# Side-chain changes in a minibinder against a TetR/AcrR regulator

The binder covers a mostly helical surface on a TetR/AcrR family transcriptional regulator from Lactobacillaceae, where aromatic and aliphatic side chains lie among arginines and lysines.

Target sequence: MNQREQRKKATIARILAAAQTLFMTNGYASVTTRMIAEASNVQQPLLYHYFGTKEKLYLAVVMQVSDTMAAKIASAQTGSGSLAAKVNHLGHVLTDDNDMNLQMVIHDIANLKASARGRVFKAWQDSLLAPLDRFFAGFQSELLEAYQPREVTLYFLNVLAVYLRPANTAENGGFQQQLPLDRALQMFCTGVSRTEEEK

Starting binder, 76 residues: SSFWDSLTPEQQRTYLLAIEIAIEMFLTYLKWKANGGKGDDDDEDPFDFSEDSDGKTDADYFEDILFFLLFLAAFL

The binder's second and fourth helices supply most of the contacts, helped by a loop and the third helix between them. All structures and outcomes here are computed rather than measured, with each effect judged by comparing predicted interfaces.

## Candidate 1: F71W

In the binder's fourth helix, F71 rests against target W124, L157 and A161. Tryptophan here is predicted to strengthen binding, and the change enters the working design. W71 reaches target L164 and hydrogen-bonds to the L157 backbone, so its larger ring and polar NH may both help.

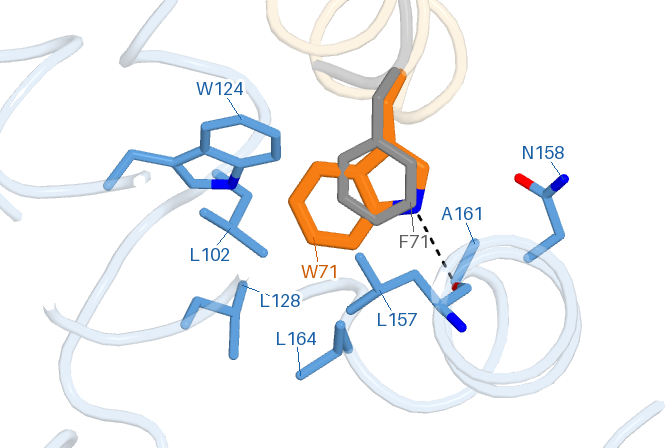
F71W near target W124, L157 and L164, with the old side chain gray, the new one orange and target residues blue. The close-ups each come from a single predicted structure, whose polar contacts are dashed; the text follows the consensus of the predictions, so the two can differ.

## Candidate 2: E44Y and D64T

Binder E44, in the loop, pairs with target R119, while fourth-helix D64 meets F121 and pairs with R150. Replacing both is predicted to weaken binding greatly. No reliable pose emerges, possibly because both salt bridges are removed.

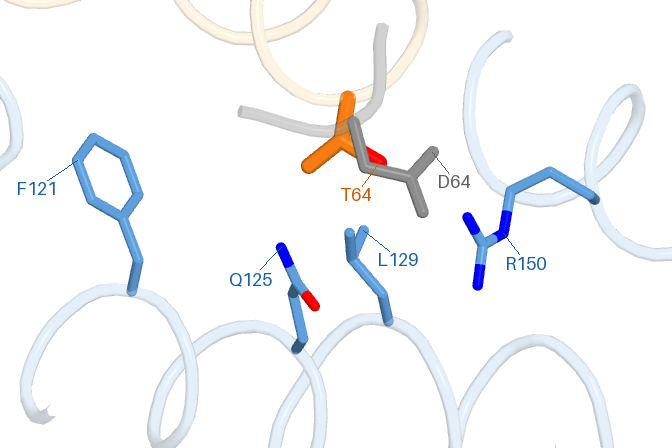
D64T near target F121 and R150.

## Candidate 3: M25E and F67M

The binder's second-helix M25 touches target R117 and F121; its fourth-helix F67 touches W124, L154 and L157. Predicted binding weakens sharply, and the binder cannot be placed with confidence. A charge beside nonpolar surface or the missing ring could be responsible.

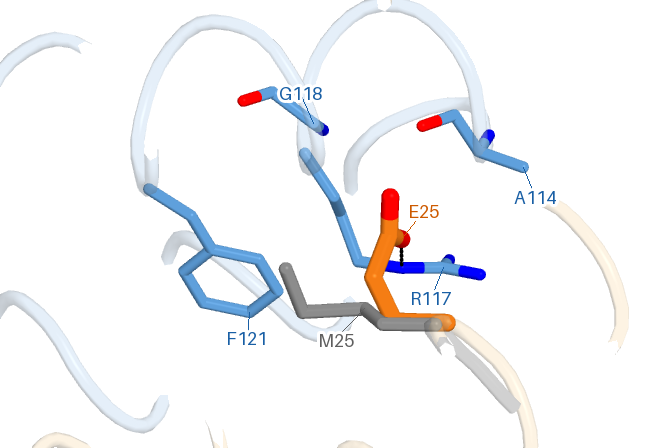
M25E beside target R117 and F121.

## Candidate 4: E24Q and D43E

Second-helix E24 forms a salt bridge with target R117, whereas binder loop residue D43 has no stable partner. These conservative changes are predicted to weaken binding severely. The pose becomes uncertain, plausibly because glutamine keeps glutamate's shape without its charge, though D43E may contribute.

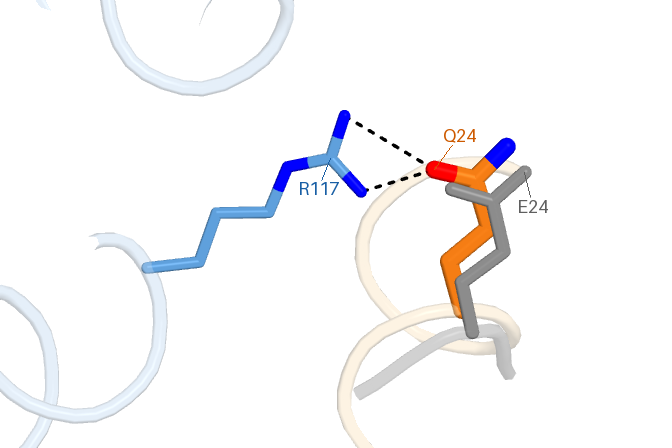
E24Q beside target R117.

## Candidate 5: F49W

F49, in the binder's third helix, lies against target F121 and K122. With tryptophan, predicted binding is essentially unchanged, so F49 stays. The larger ring meets the same partners and apparently adds little.

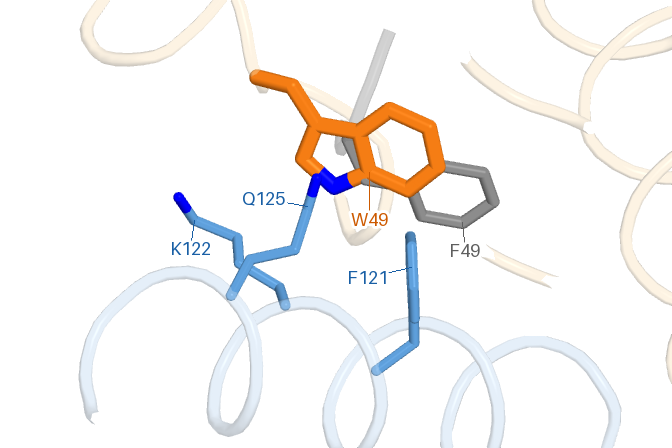
F49W near target F121, K122 and Q125, with the old binder overlaid on the new pose.

## Candidate 6: F49Y and F68V

Binder F49 touches target F121 and K122, and fourth-helix F68 sits among target I109, F121 and W124. The pair of changes is expected to weaken binding greatly. No dependable pose remains. Valine may underfill the space around position 68, but the tyrosine's effect cannot be separated out.

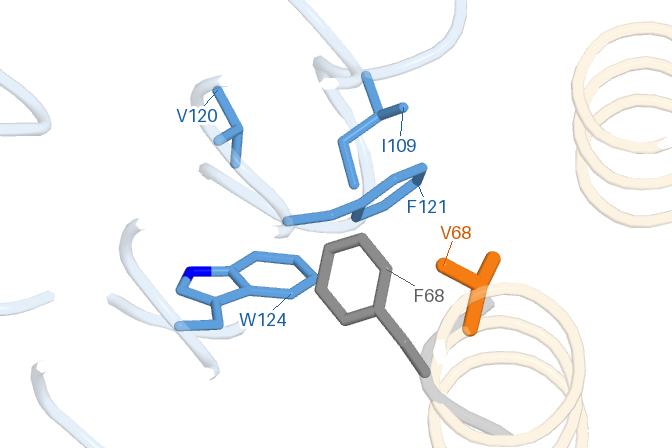
F68V among target I109, V120, F121 and W124.

## Candidate 7: F75L

Late in the fourth helix, binder F75 contacts target L102, Q103, A161, L164 and R165. Leucine leaves predicted binding about level and is not adopted. It still touches target L102 and A161, suggesting that a ring is dispensable here.

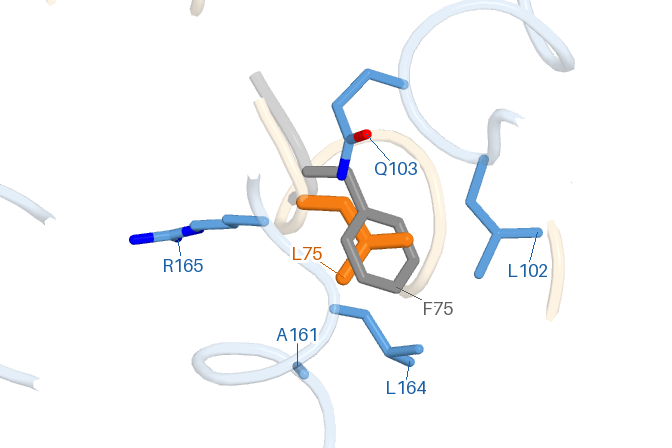
F75L near target L102, A161 and R165.

## Candidate 8: F75I

The same F75, beside target L102, A161 and L164, now becomes isoleucine. Computed binding hardly moves, and the working design stands. I75 retains these nonpolar partners, so the site seems to tolerate branching near the backbone.

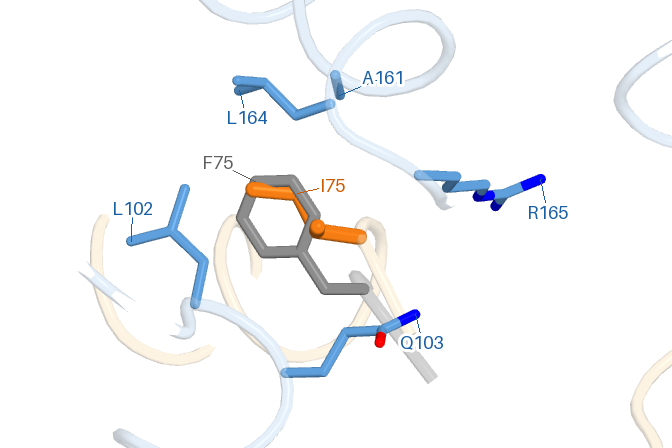
F75I near target L102, A161 and L164.

## Candidate 9: D52V and F75V

Valine replaces both third-helix D52, which has no lasting target contact, and F75 in the patch just described. Together they are predicted to strengthen binding greatly, and both are carried forward.

V52 meets target F121, K122 and Q125, while V75 keeps L102, A161 and L164. Binder D43 and D45 gain salt bridges to target K113 and R119, as binder D64 loses its own. Since other aliphatic residues at 75 make little difference, new packing by V52 is a plausible cause, although neither change is tested alone.

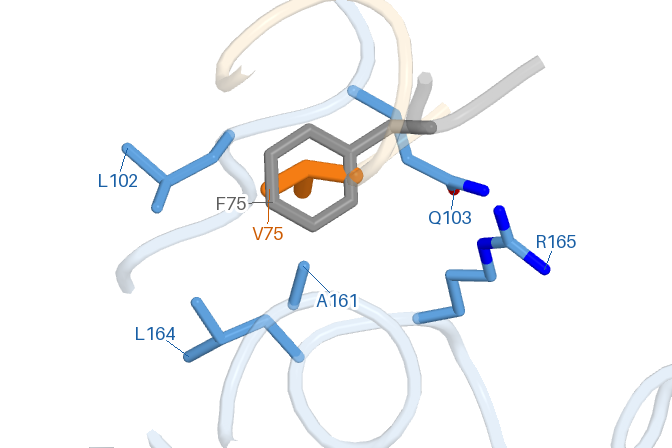
F75V near target L102, A161 and L164.

## Candidate 10: T14R and F49I

Second-helix T14 touches target I106, and binder F49 now only grazes target A114 and G118. Modelled binding weakens markedly. R14 pairs with target E171, but I49 finds no regular partner and the binder's D43 and D45 salt bridges disappear, which may outweigh the gain.

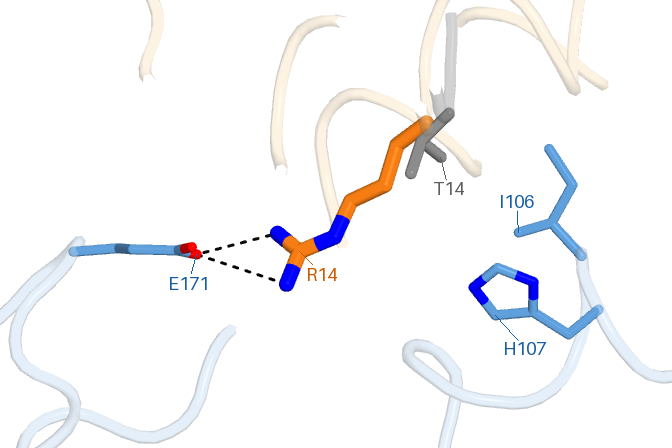
T14R with target I106, H107 and E171.

## Candidate 11: D60E and L76A

Fourth-helix D60 makes no consistent target contact; the binder's terminal L76 leans on target Q103 and forms a backbone hydrogen bond with it. This candidate is predicted to strengthen binding and becomes the working design. E60 remains unengaged and A76 merely brushes target Q103, I106 and R165, so the contacts do not explain the gain.

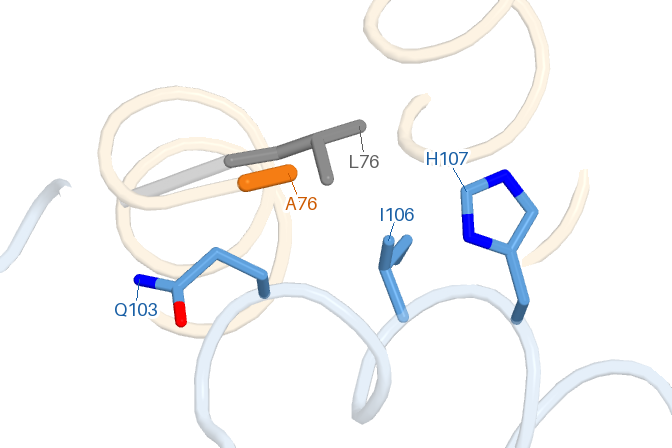
L76A near target Q103, I106 and H107.

## Candidate 12: L69E

L69, on the binder's fourth helix, covers target I106. Glutamate is predicted to weaken binding substantially. The pose shifts: E69 meets target F121 and pairs with R117, while binder E24 loses that arginine and binder I21 leaves target I109 and A110. The new acid may draw the binder out of alignment.

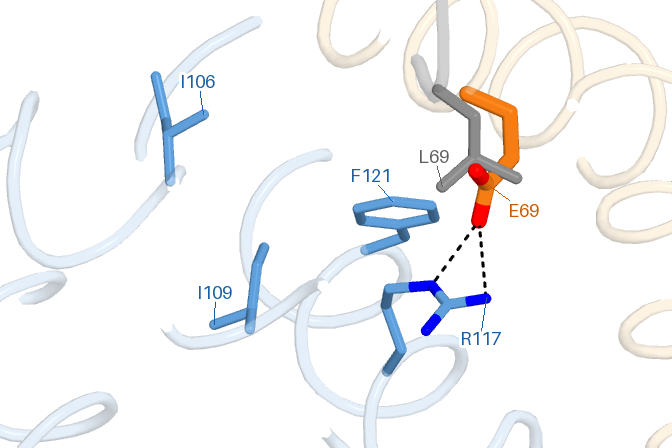
L69E with target I106, R117 and F121.

## Candidate 13: E24Y and D64Y

Tyrosines replace binder E24, the partner of target R117, and binder D64, now only skimming target F121 and Q125. The prediction is much weaker binding, with no trustworthy pose. Loss of the salt bridge is again a suspect, alongside the added bulk.

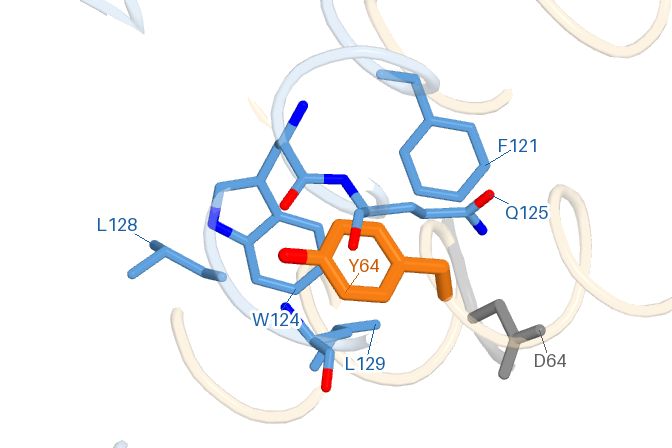
D64Y near target F121 and Q125, overlaid on the earlier design's pose.

## Candidate 14: Y61R and F68W

In the fourth helix, Y61 touches target F121, and F68 contacts I109, V120, F121 and W124. The changes are predicted to weaken binding. W68 keeps those partners, but R61 holds none. Lost tyrosine packing or a crowded tryptophan could account for the decline.

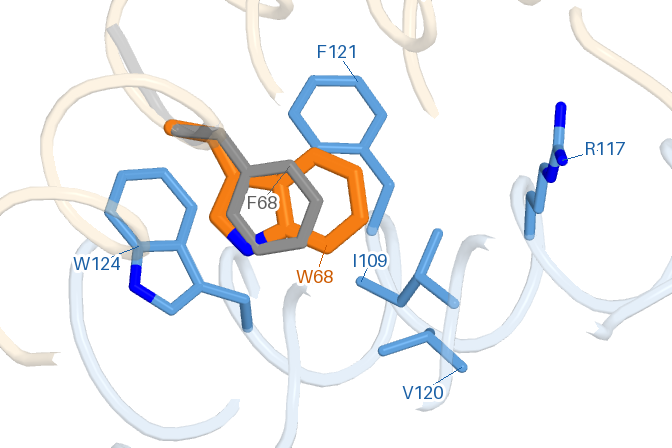
F68W among target I109, V120, F121 and W124.

## Candidate 15: Y61M and V75L

Binder Y61 lies on target F121, and binder V75 on L102, A161 and L164. Binding is predicted to stay much the same, and neither change is kept. M61 only grazes F121, while L75 preserves the nonpolar contacts, suggesting some latitude at both positions.

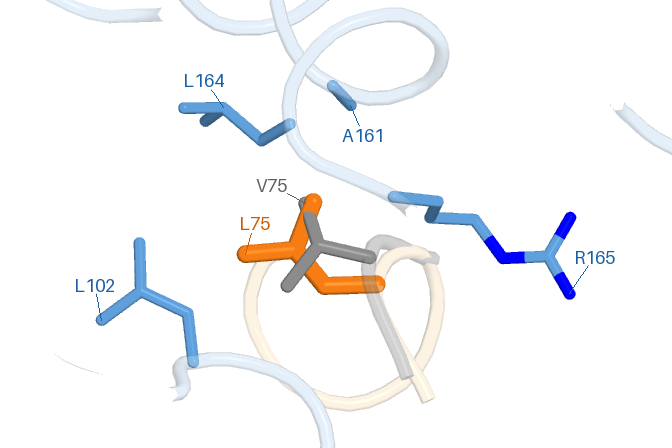
V75L near target L102, A161 and L164.

## Candidate 16: F68I and L69Y

Binder F68 nestles among target I109, V120, F121 and W124, and its neighbor L69 touches I106. A large weakening of binding is predicted. I68 now meets target W124, Q125 and L128, and Y69 meets F121. Moving the ring along by one position appears to displace the helix's packing.

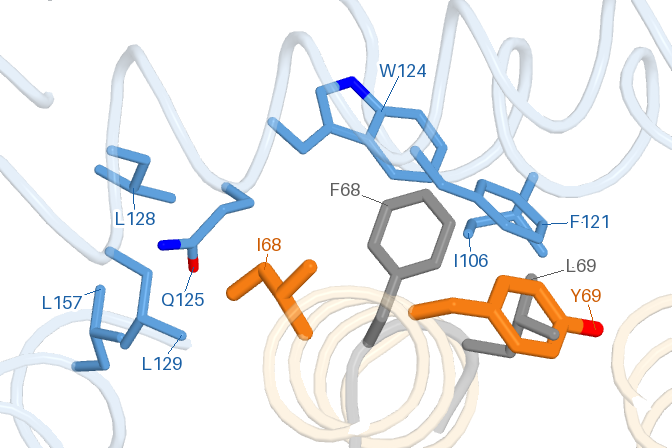
F68I and L69Y with target I106, F121, W124 and L128.

## Candidate 17: A18R and E24R

On the second helix, A18 lightly touches target I106 and E24 pairs with target R117. Arginine at both sites is expected to weaken binding drastically. The pose is unresolved; repulsion from R117 and crowding at binder position 18 are both plausible.

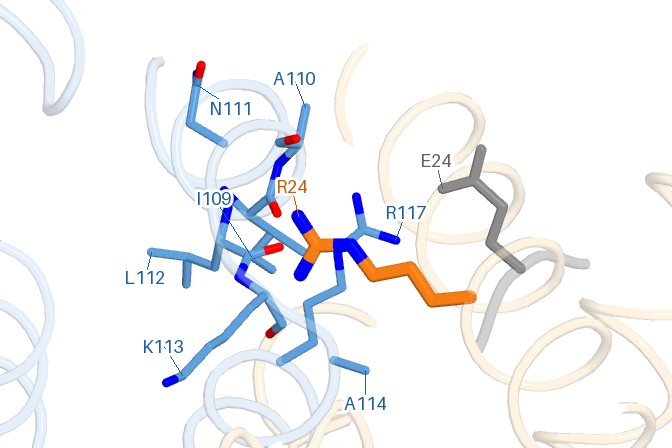
E24R near target A114 and R117, overlaid on the earlier design's pose.

## Candidate 18: Q11D and I65F

Second-helix Q11 just reaches target R165, while fourth-helix I65 rests on target F121. Predicted binding weakens steeply. D11 gains a salt bridge to R165 and F65 still touches F121, so the contacts leave this loss unexplained.

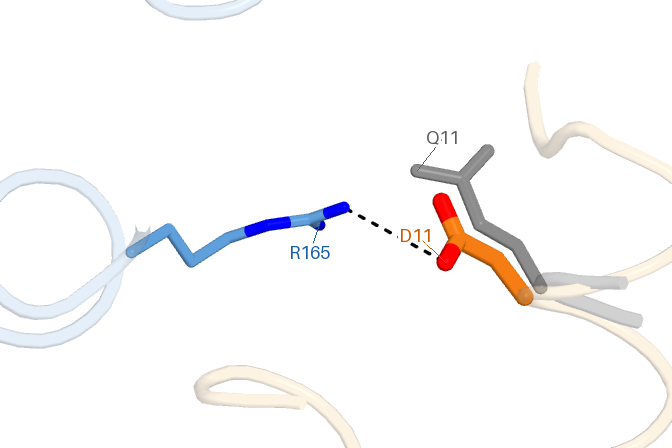
Q11D beside target R165.

## The resulting design

The best design is candidate 11, carrying D52V, D60E, F71W, F75V and L76A. It is predicted to bind far more strongly than the start, with a confidently modelled interface.

Final sequence: SSFWDSLTPEQQRTYLLAIEIAIEMFLTYLKWKANGGKGDDDDEDPFDFSEVSDGKTDAEYFEDILFFLLWLAAVA

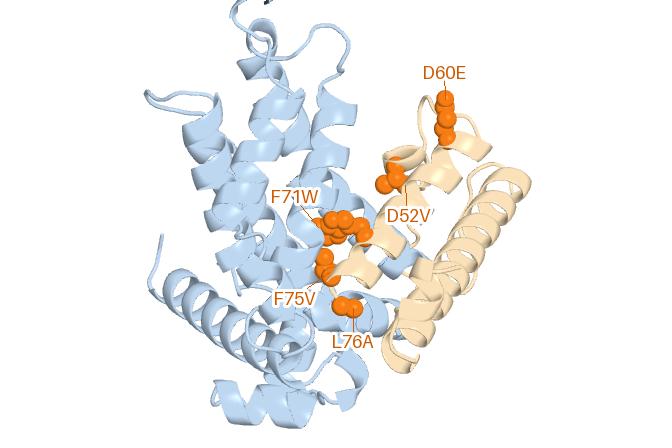
The final complex, with the target pale blue, the binder pale orange and changed side chains as orange spheres.

## What this target wants

The predictions favor a nonpolar fourth helix: F67 and F68 around target W124, tryptophan at 71 bonding to the target L157 backbone, and aliphatic I65, L69 and L72. Binder position 75 accepts several hydrophobic shapes. Binder I21, M25 and V52 extend the packing across target I109 and F121.

Around this core, they favor acids facing target bases: E24 with R117, D43 with K113 and D45 with R119. Every candidate replacing E24 or shrinking F68 has far weaker predicted binding, although each carries a second change. Those replacements look best avoided, as does an acid at binder position 69. A new salt bridge alone is a poor guide, since several candidates gain one while predicted binding weakens greatly.